# Single replacements in a nanobody against a ribbon-helix-helix protein

A glutamate on one of the target's helices stood out in the site studied here, with charged, hydrophobic and aromatic side chains all sharing its neighborhood. The target was a ribbon-helix-helix domain-containing protein from Candidatus Paracaedibacteraceae, possibly a single domain of it, and the binder was a nanobody (VHH). All structures and outcomes below were predicted by computation, and none was measured.

Target sequence: MSGIVKKSVDLFGHQTSVSMEKEFWAALDIIAKKDKKSIRQIILDVDTKRLQEGSVYNLSGSLRVHILEYILSECGPDEKNWNSFEKKYDTIF

Starting nanobody: QVQLVESGGGLVQPGGSLRLSCAASGFTVSQAVMYWVRQAPGKGPEWLSHMNRYTGTKKYTDSVKGRFTISRDNAKNTLYLQMNSLKPDDTAVYYCVALRVLLTITWYWGQGTQVTVSS

Structure prediction before any mutation:
Amino acid sequence: MSGIVKKSVDLFGHQTSVSMEKEFWAALDIIAKKDKKSIRQIILDVDTKRLQEGSVYNLSGSLRVHILEYILSECGPDEKNWNSFEKKYDTIF
Amino acid sequence: QVQLVESGGGLVQPGGSLRLSCAASGFTVSQAVMYWVRQAPGKGPEWLSHMNRYTGTKKYTDSVKGRFTISRDNAKNTLYLQMNSLKPDDTAVYYCVALRVLLTITWYWGQGTQVTVSS
């Protein structure tokens, strides 16, 4: 519990609580800066998408999945799936 | 079963344009990180572009930035690559790739479509 940070975010005129480990908040900040988006815009996009798809995860869980996917997507396809790939590590997270 | 089928490749002159399509089945393109990757003769595969499934953010490798555009049509379950200002160096087999993050990390590849840029 001590590493969990709760933040309130205004989404569509409603205050929504997001609780994530401090490391995930730090990762989200890095992602926001790299993509030139606000943290609020990313949270809004994730919330909109999870609701449209009927996700079983709450907003905090969906944000953790987004962060994981983002990191994996920046690595590119795994070299073992394509023996000749050289570009998957050009970008440090 | 998951399947990705690329189309739209062909022979084009330098400076020309092509639009590649990737029809997906077995999953929804909006539920995956979608990629275009190419492999030129005698070279390793090169990541070109991908599109984030949550935010729709598009990213490109420097060699194609400004010339290529990734997009998707969720209703048709299809990914696209619009390629403009084509150069001989763009000659390659182009692959549609999907990353799905579920219980495990799973990468799916299409069969590829040939693009040849030559006078």

Residues were numbered sequentially along each chain, without an antibody numbering scheme. In the starting model, that glutamate, target Glu69, met both CDR2 and CDR3 of the binder. CDR2 also reached a ring of charged target residues, including Asp35, Lys49, Glu53 and Glu74, while CDR3 lay against target Leu72 and the loop bearing Gly76 and Pro77. A script chose each replacement in the binder, and each variant was made from and compared with the incumbent, the best design up to that point.

## Y54F

Binder Tyr54, in CDR2, packed against target Val46, Lys49, Val65 and His66. Its replacement by phenylalanine was computed to be neutral, and the incumbent stayed. Phe54 kept the same partners, which suggested that the ring did the work in this partly hydrophobic patch and the hydroxyl added little.

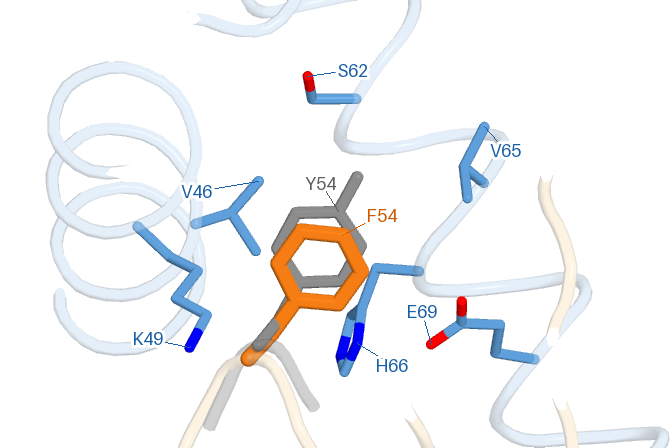
Y54F beside target Val46, Lys49, Val65 and His66, with the old side chain gray, the new one orange and target residues blue, as in all close-ups. Only one of the repeated predictions is pictured each time, with dashes for its possible hydrogen bonds; the discussion ignores those that don't recur across predictions.

## L99G

Glycine took the place of CDR3 Leu99, which had rested on target Leu72. The variant underperformed in silico. Gly99 made no steady contact, and the pose shifted. Binder Trp47 reached target Pro77 and binder Leu102 reached target Val65 and Leu68, but the binder lost its Tyr54 contact with Val65, its Ile105 contact with Leu72 and its Lys59 salt bridge with Glu74. The leucine pairing had probably helped hold the nanobody in register.

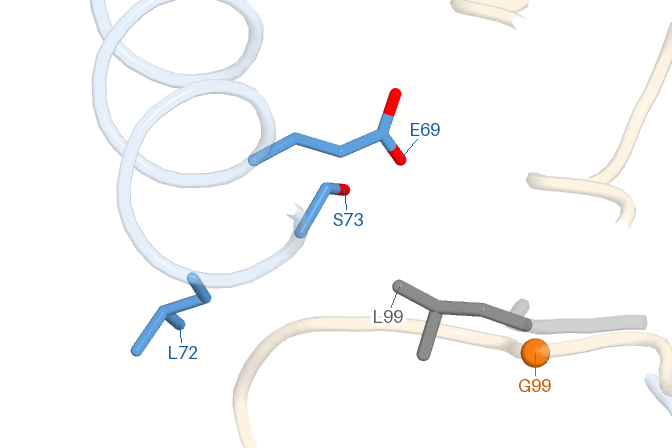
L99G with target Glu69, Leu72 and Ser73.

## N52G

Asn52 of CDR2 only grazed target His66 and Tyr70. With glycine there, the variant performed on a par with the incumbent and was not adopted. Gly52 had no steady partner. Binder His50 gained a hydrogen bond to target Ser73, while binder Arg53 and Lys59 stopped packing on target Glu69 and Glu74, respectively. The asparagine side chain appeared dispensable.

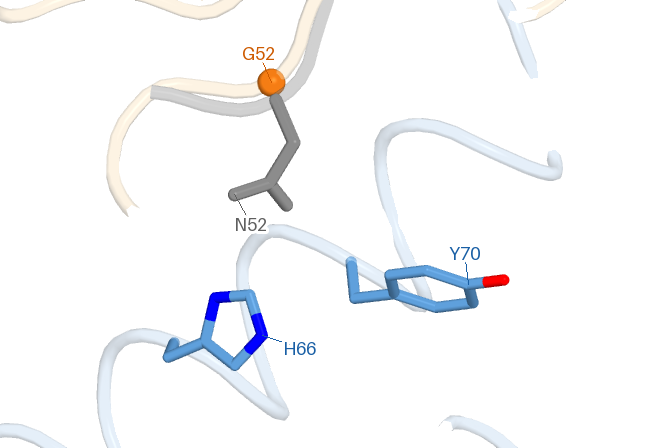
N52G with target His66 and Tyr70.

## N52W

The same asparagine, at the edge of target His66 and Tyr70, was next replaced by tryptophan. This was computed to be unfavorable. The complex could not be modelled with confidence, so no new contacts could be assigned. A bulky indole may simply have had no room between CDR2 and the target helix.

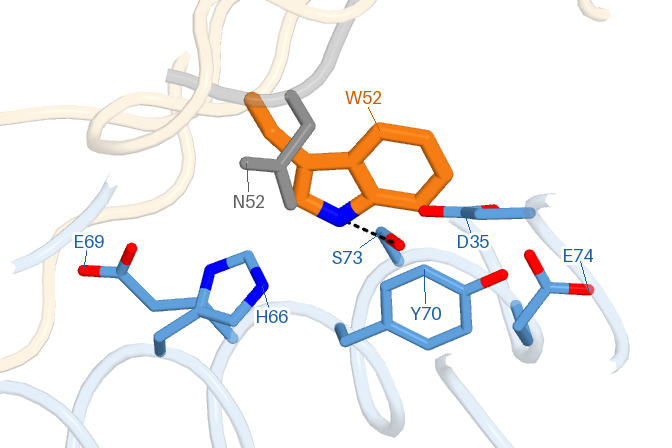
N52W amid target Asp35, His66, Glu69, Tyr70, Ser73 and Glu74.

## R53Q

Binder Arg53, in CDR2, formed salt bridges with target Glu53 and Glu69 and also lay against the latter. The glutamine variant underperformed in silico and yielded no reliable pose. Glutamine can donate hydrogen bonds but is shorter and uncharged, so the loss of a cation spanning these carboxylates was a plausible cause.

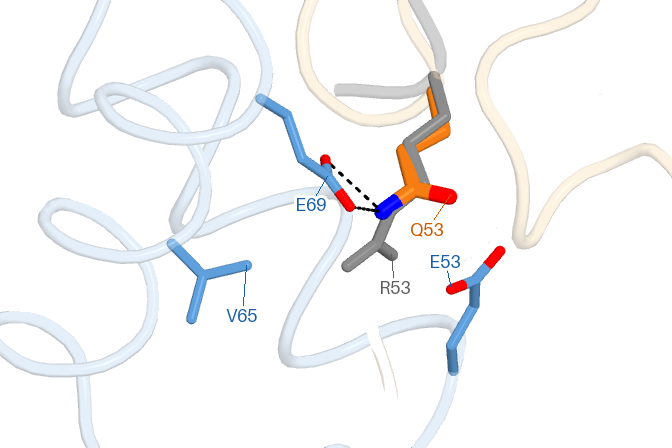
R53Q with target Glu53, Val65 and Glu69.

## K59I

Isoleucine replaced CDR2 Lys59, which had made salt bridges with target Asp35 and Glu74, packed on Glu74 and hydrogen-bonded to target Tyr70. The outcome was computed to be unfavorable. Ile59 merely brushed Glu74, and binder Tyr54 lost contact with target Val65. A branched hydrocarbon presumably had little to offer an acidic patch suited to a long side chain with a charged tip.

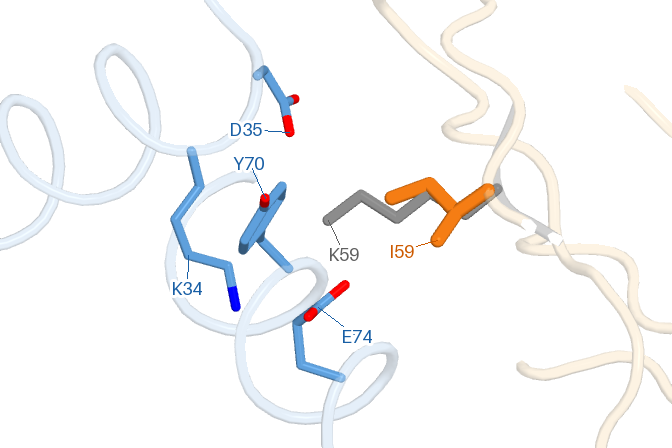
K59I with target Lys34, Asp35, Tyr70 and Glu74.

## I105L

Ile105 of CDR3, which packed on target Leu72, was exchanged for its isomer leucine. In silico, the variant underperformed the incumbent. Leu105 kept Leu72 and additionally reached target Trp82 and Phe85, while binder Lys59 no longer packed on target Glu74. These contacts did not readily explain the result, and touching more hydrophobic surface was evidently no guarantee of improvement.

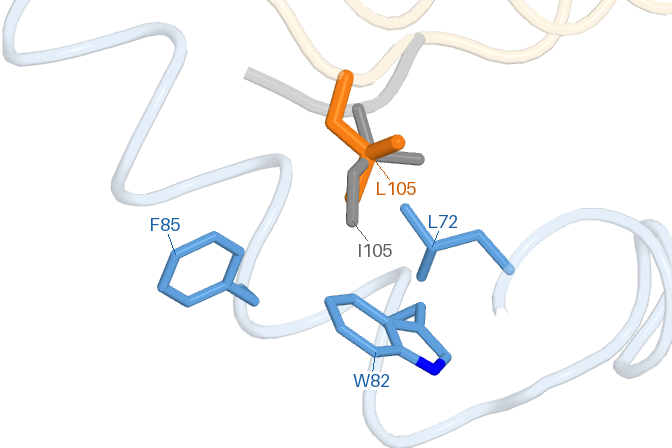
I105L with target Leu72, Trp82 and Phe85, the old binder being superimposed on the new pose.

## Y35P

Binder Tyr35, at the end of CDR1, hydrogen-bonded to the backbone of target Ser73 and packed on Ser73 and Pro77. Proline in its place was computed to be unfavorable, and no trustworthy binding mode emerged. Besides removing those contacts, proline lacks a backbone amide hydrogen and may have disrupted the β-strand at this position.

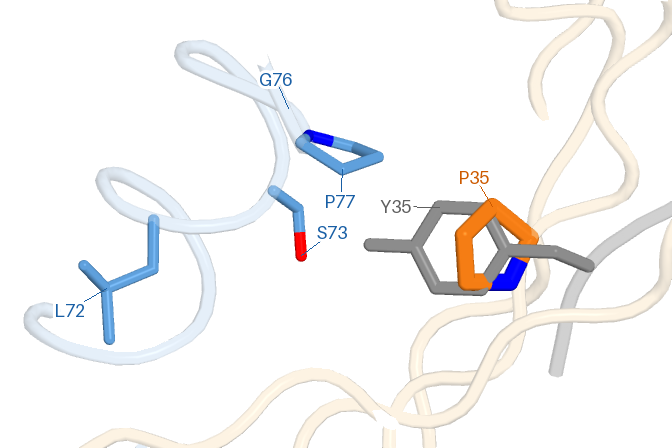
Y35P with target Leu72, Ser73, Gly76 and Pro77.

## Y35Q

Glutamine was then tried in place of the same tyrosine, the partner of target Ser73 and Pro77. This variant came out level with the incumbent, which was retained. Gln35 made only slight contact with Ser73. Binder Trp107 gained packing on target Leu72, binder Lys59 lost packing on target Glu74, and binder Arg53 came near the like-charged target Lys49. Since the tyrosine's contacts could be spared, the proline result more likely reflected a backbone effect.

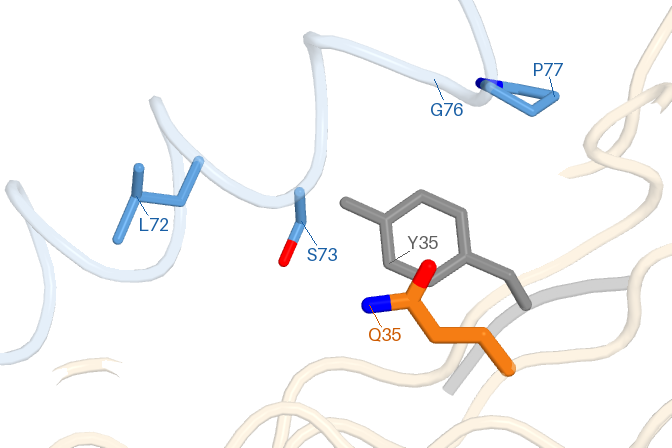
Y35Q with target Leu72, Ser73, Gly76 and Pro77.

## Q31S

Gln31 of CDR1 lay at the rim, just touching target Glu53. Shortening it to serine made no appreciable difference in silico, and the replacement was not kept. Ser31 touched Glu53 just as lightly, so neither neutral polar side chain seemed to contribute much.

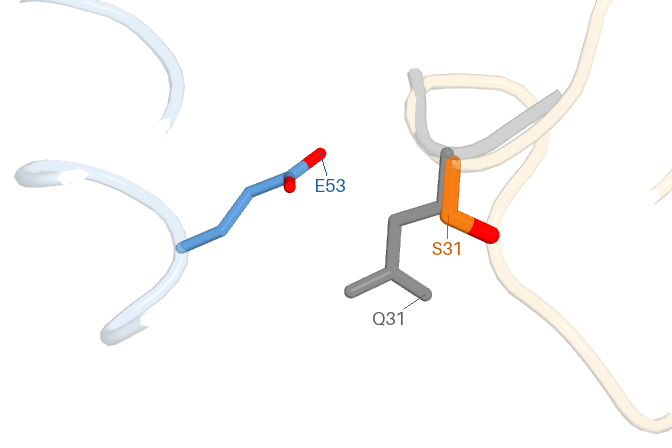
Q31S with target Glu53.

## L102G

Leu102, in CDR3, had no persistent contact with the target and was replaced by glycine. The variant outperformed the incumbent in silico and succeeded it. Gly102 was equally out of contact, but binder Leu99 now packed on target Ser73, while binder His50 ceased to. Any benefit was therefore probably indirect: glycine may have eased the turn of the loop or removed a hydrophobic group that had no partner.

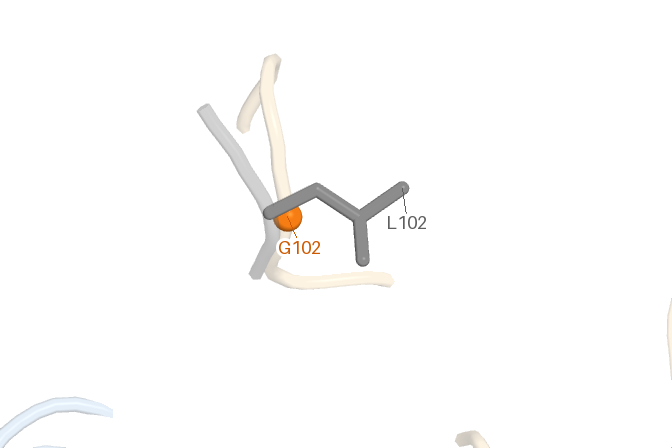
L102G, with no target residue near enough to be drawn.

## Y54F revisited

With Gly102 in place, binder Tyr54 still packed on target Val46, Lys49, Val65 and His66, and phenylalanine was tried again. The replacement was once more computed to be neutral, so tyrosine stayed. Phe54 preserved all of that packing, supporting the view that either aromatic ring suited the patch.

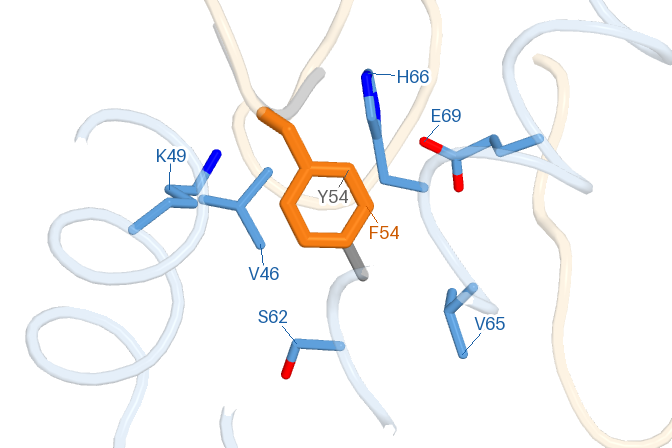
Y54F in the Gly102 design, with target Val46, Lys49, Val65 and His66.

## R53V

In the incumbent, binder Arg53 bridged target Glu53 and Glu69, packed on Glu69 and shared a backbone hydrogen bond with target Lys49. Valine here underperformed in silico. Val53 retained the hydrogen bond and the packing but had no salt bridges. Together with the glutamine variant, this pointed to the positive charge as the arginine's main contribution.

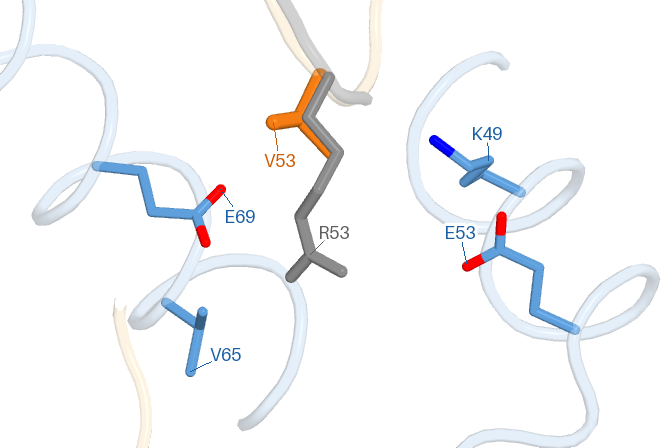
R53V with target Lys49, Glu53, Val65 and Glu69.

## S30A

Ser30 of CDR1, linked to target Lys49 by a backbone hydrogen bond, was replaced by alanine. The computation did not separate the variant from the incumbent, which remained. Ala30 kept the bond, as expected of an interaction that did not need the serine hydroxyl.

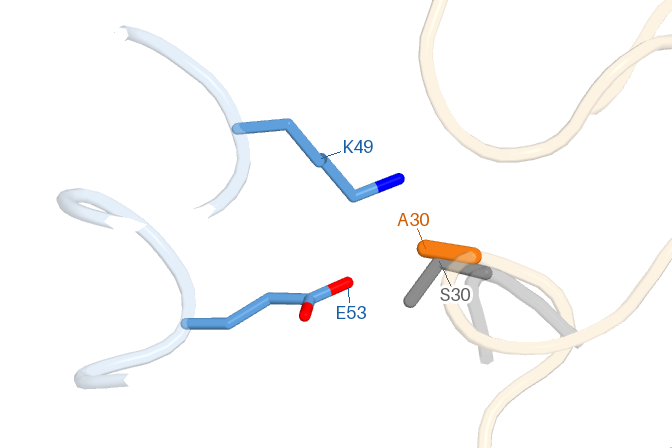
S30A with target Lys49 and Glu53.

## V97P

Val97, at the base of CDR3, packed on target Pro77. Its replacement by proline was computed to be unfavorable. Pro97 had no steady hold on the target. The lost hydrophobic contact, strain in the strand leading into CDR3, or both could have been responsible.

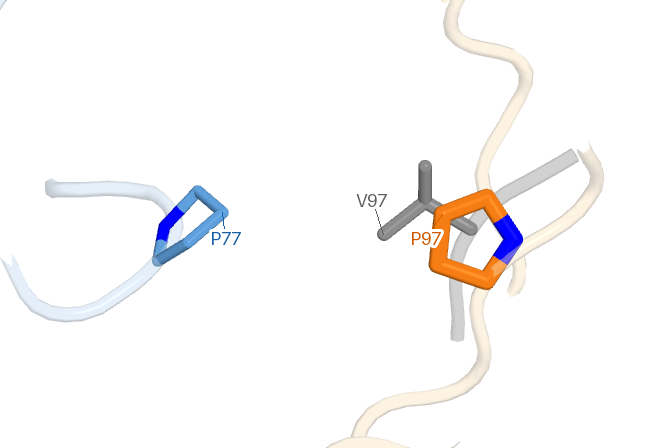
V97P with target Pro77.

## K59D

Aspartate reversed the charge of binder Lys59, which had paired with target Asp35 and Glu74 and hydrogen-bonded to target Tyr70. The resulting variant underperformed in silico. Asp59 found a salt bridge with target Lys34, and binder Thr57 packed on target Asp35, but the new carboxylate sat close to that of Glu74. As with isoleucine, the lysine's interactions were gone, and the new ion pair apparently could not make up for them.

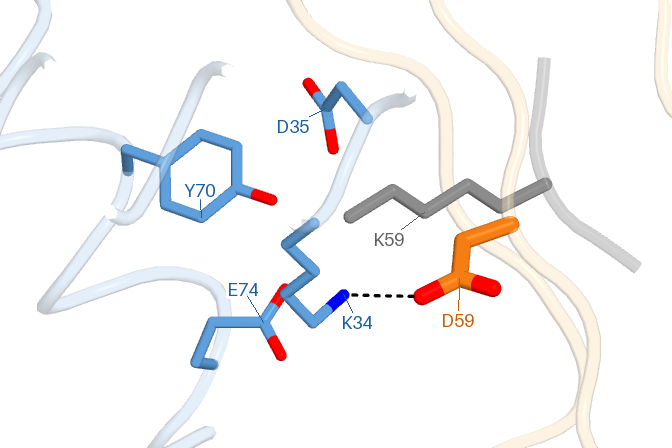
K59D with target Lys34, Asp35, Tyr70 and Glu74.

## N52D

Binder Asn52, still in only glancing contact with target His66 and Tyr70, was replaced by aspartate. This was computed to be favorable, and the variant became the incumbent, carrying L102G/N52D. The pose shifted: binder Tyr54 gained packing on target Glu69 and framework Trp109 on target Phe85, while binder Tyr35 left target Pro77. Asp52 itself lay near the like-charged target Asp35, so its own contacts did not account for the gain. An effect on the shape or placement of CDR2 was possible, at a position that had accepted glycine but not tryptophan.

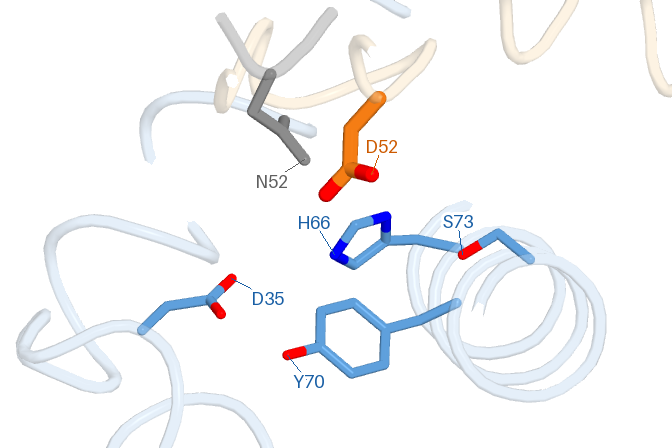
N52D with target Asp35, His66, Tyr70 and Ser73.

## Q31R

Arginine replaced binder Gln31, which had barely reached target Glu53. The variant outperformed the incumbent in silico and was carried forward. Arg31 packed on Glu53 and hydrogen-bonded to its backbone, and binder Val33 gained packing on target Glu69. Binder Asp52 was no longer close to target Asp35, and the recently acquired contacts of binder Tyr54 with Glu69 and Trp109 with Phe85 disappeared. Arginine's reach probably allowed it to engage a residue that glutamine and serine had only grazed, although no salt bridge was seen.

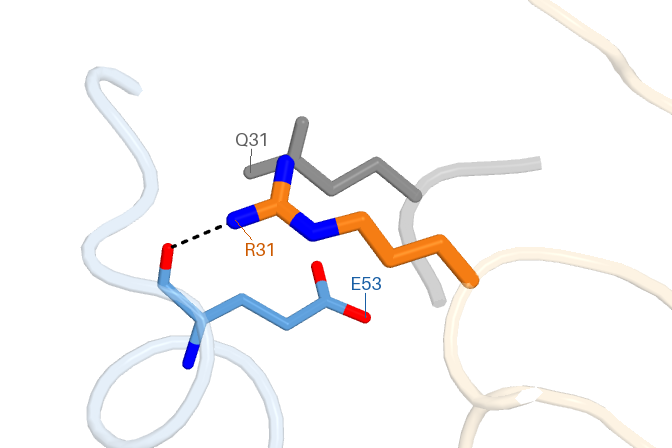
Q31R with target Glu53.

## Q31R/N52D/L102G

The best design overall combined Q31R/N52D/L102G. It outperformed the starting nanobody in silico by a wide margin, although its predicted interface was only moderately confident.

Final nanobody: QVQLVESGGGLVQPGGSLRLSCAASGFTVSRAVMYWVRQAPGKGPEWLSHMDRYTGTKKYTDSVKGRFTISRDNAKNTLYLQMNSLKPDDTAVYYCVALRVGLTITWYWGQGTQVTVSS

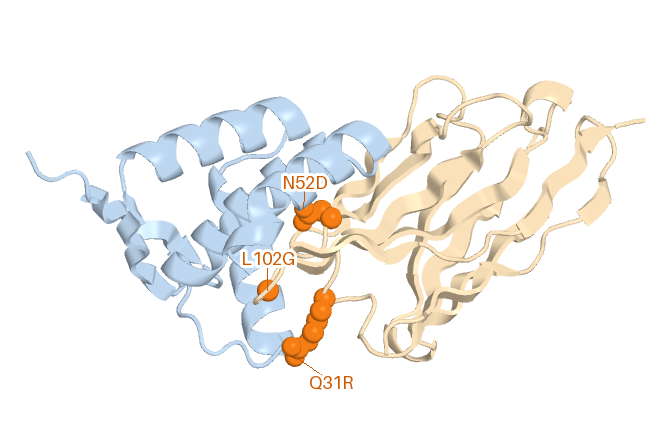
The whole final complex, with the target pale blue, the binder pale orange and the side chains that differ from the start as orange spheres.

The predictions favored long, positively charged side chains facing the target's acidic residues: binder Arg53 between target Glu53 and Glu69, binder Lys59 at target Asp35, Tyr70 and Glu74, and binder Arg31 against target Glu53. They also favored keeping Leu99 and Ile105 on target Leu72 and Val97 on target Pro77. Either tyrosine or phenylalanine at binder position 54 served the patch around target Val46 and Val65.

Binder position 30 accepted alanine, and position 35 accepted glutamine. Glycine at 102 and aspartate at 52 were preferred for reasons that appeared indirect. Charge pairing was not a complete guide, since the final model left binder Asp52 near target Glu69, and binder Lys59 and Arg72 near target Lys34 and Lys49, respectively.

The replacements that the predictions disfavored were those that removed the positive charge at binder position 53 or 59, put tryptophan at 52 or proline at 35 or 97, or altered the aliphatic side chains at 99 and 105, even by as little as isoleucine to leucine.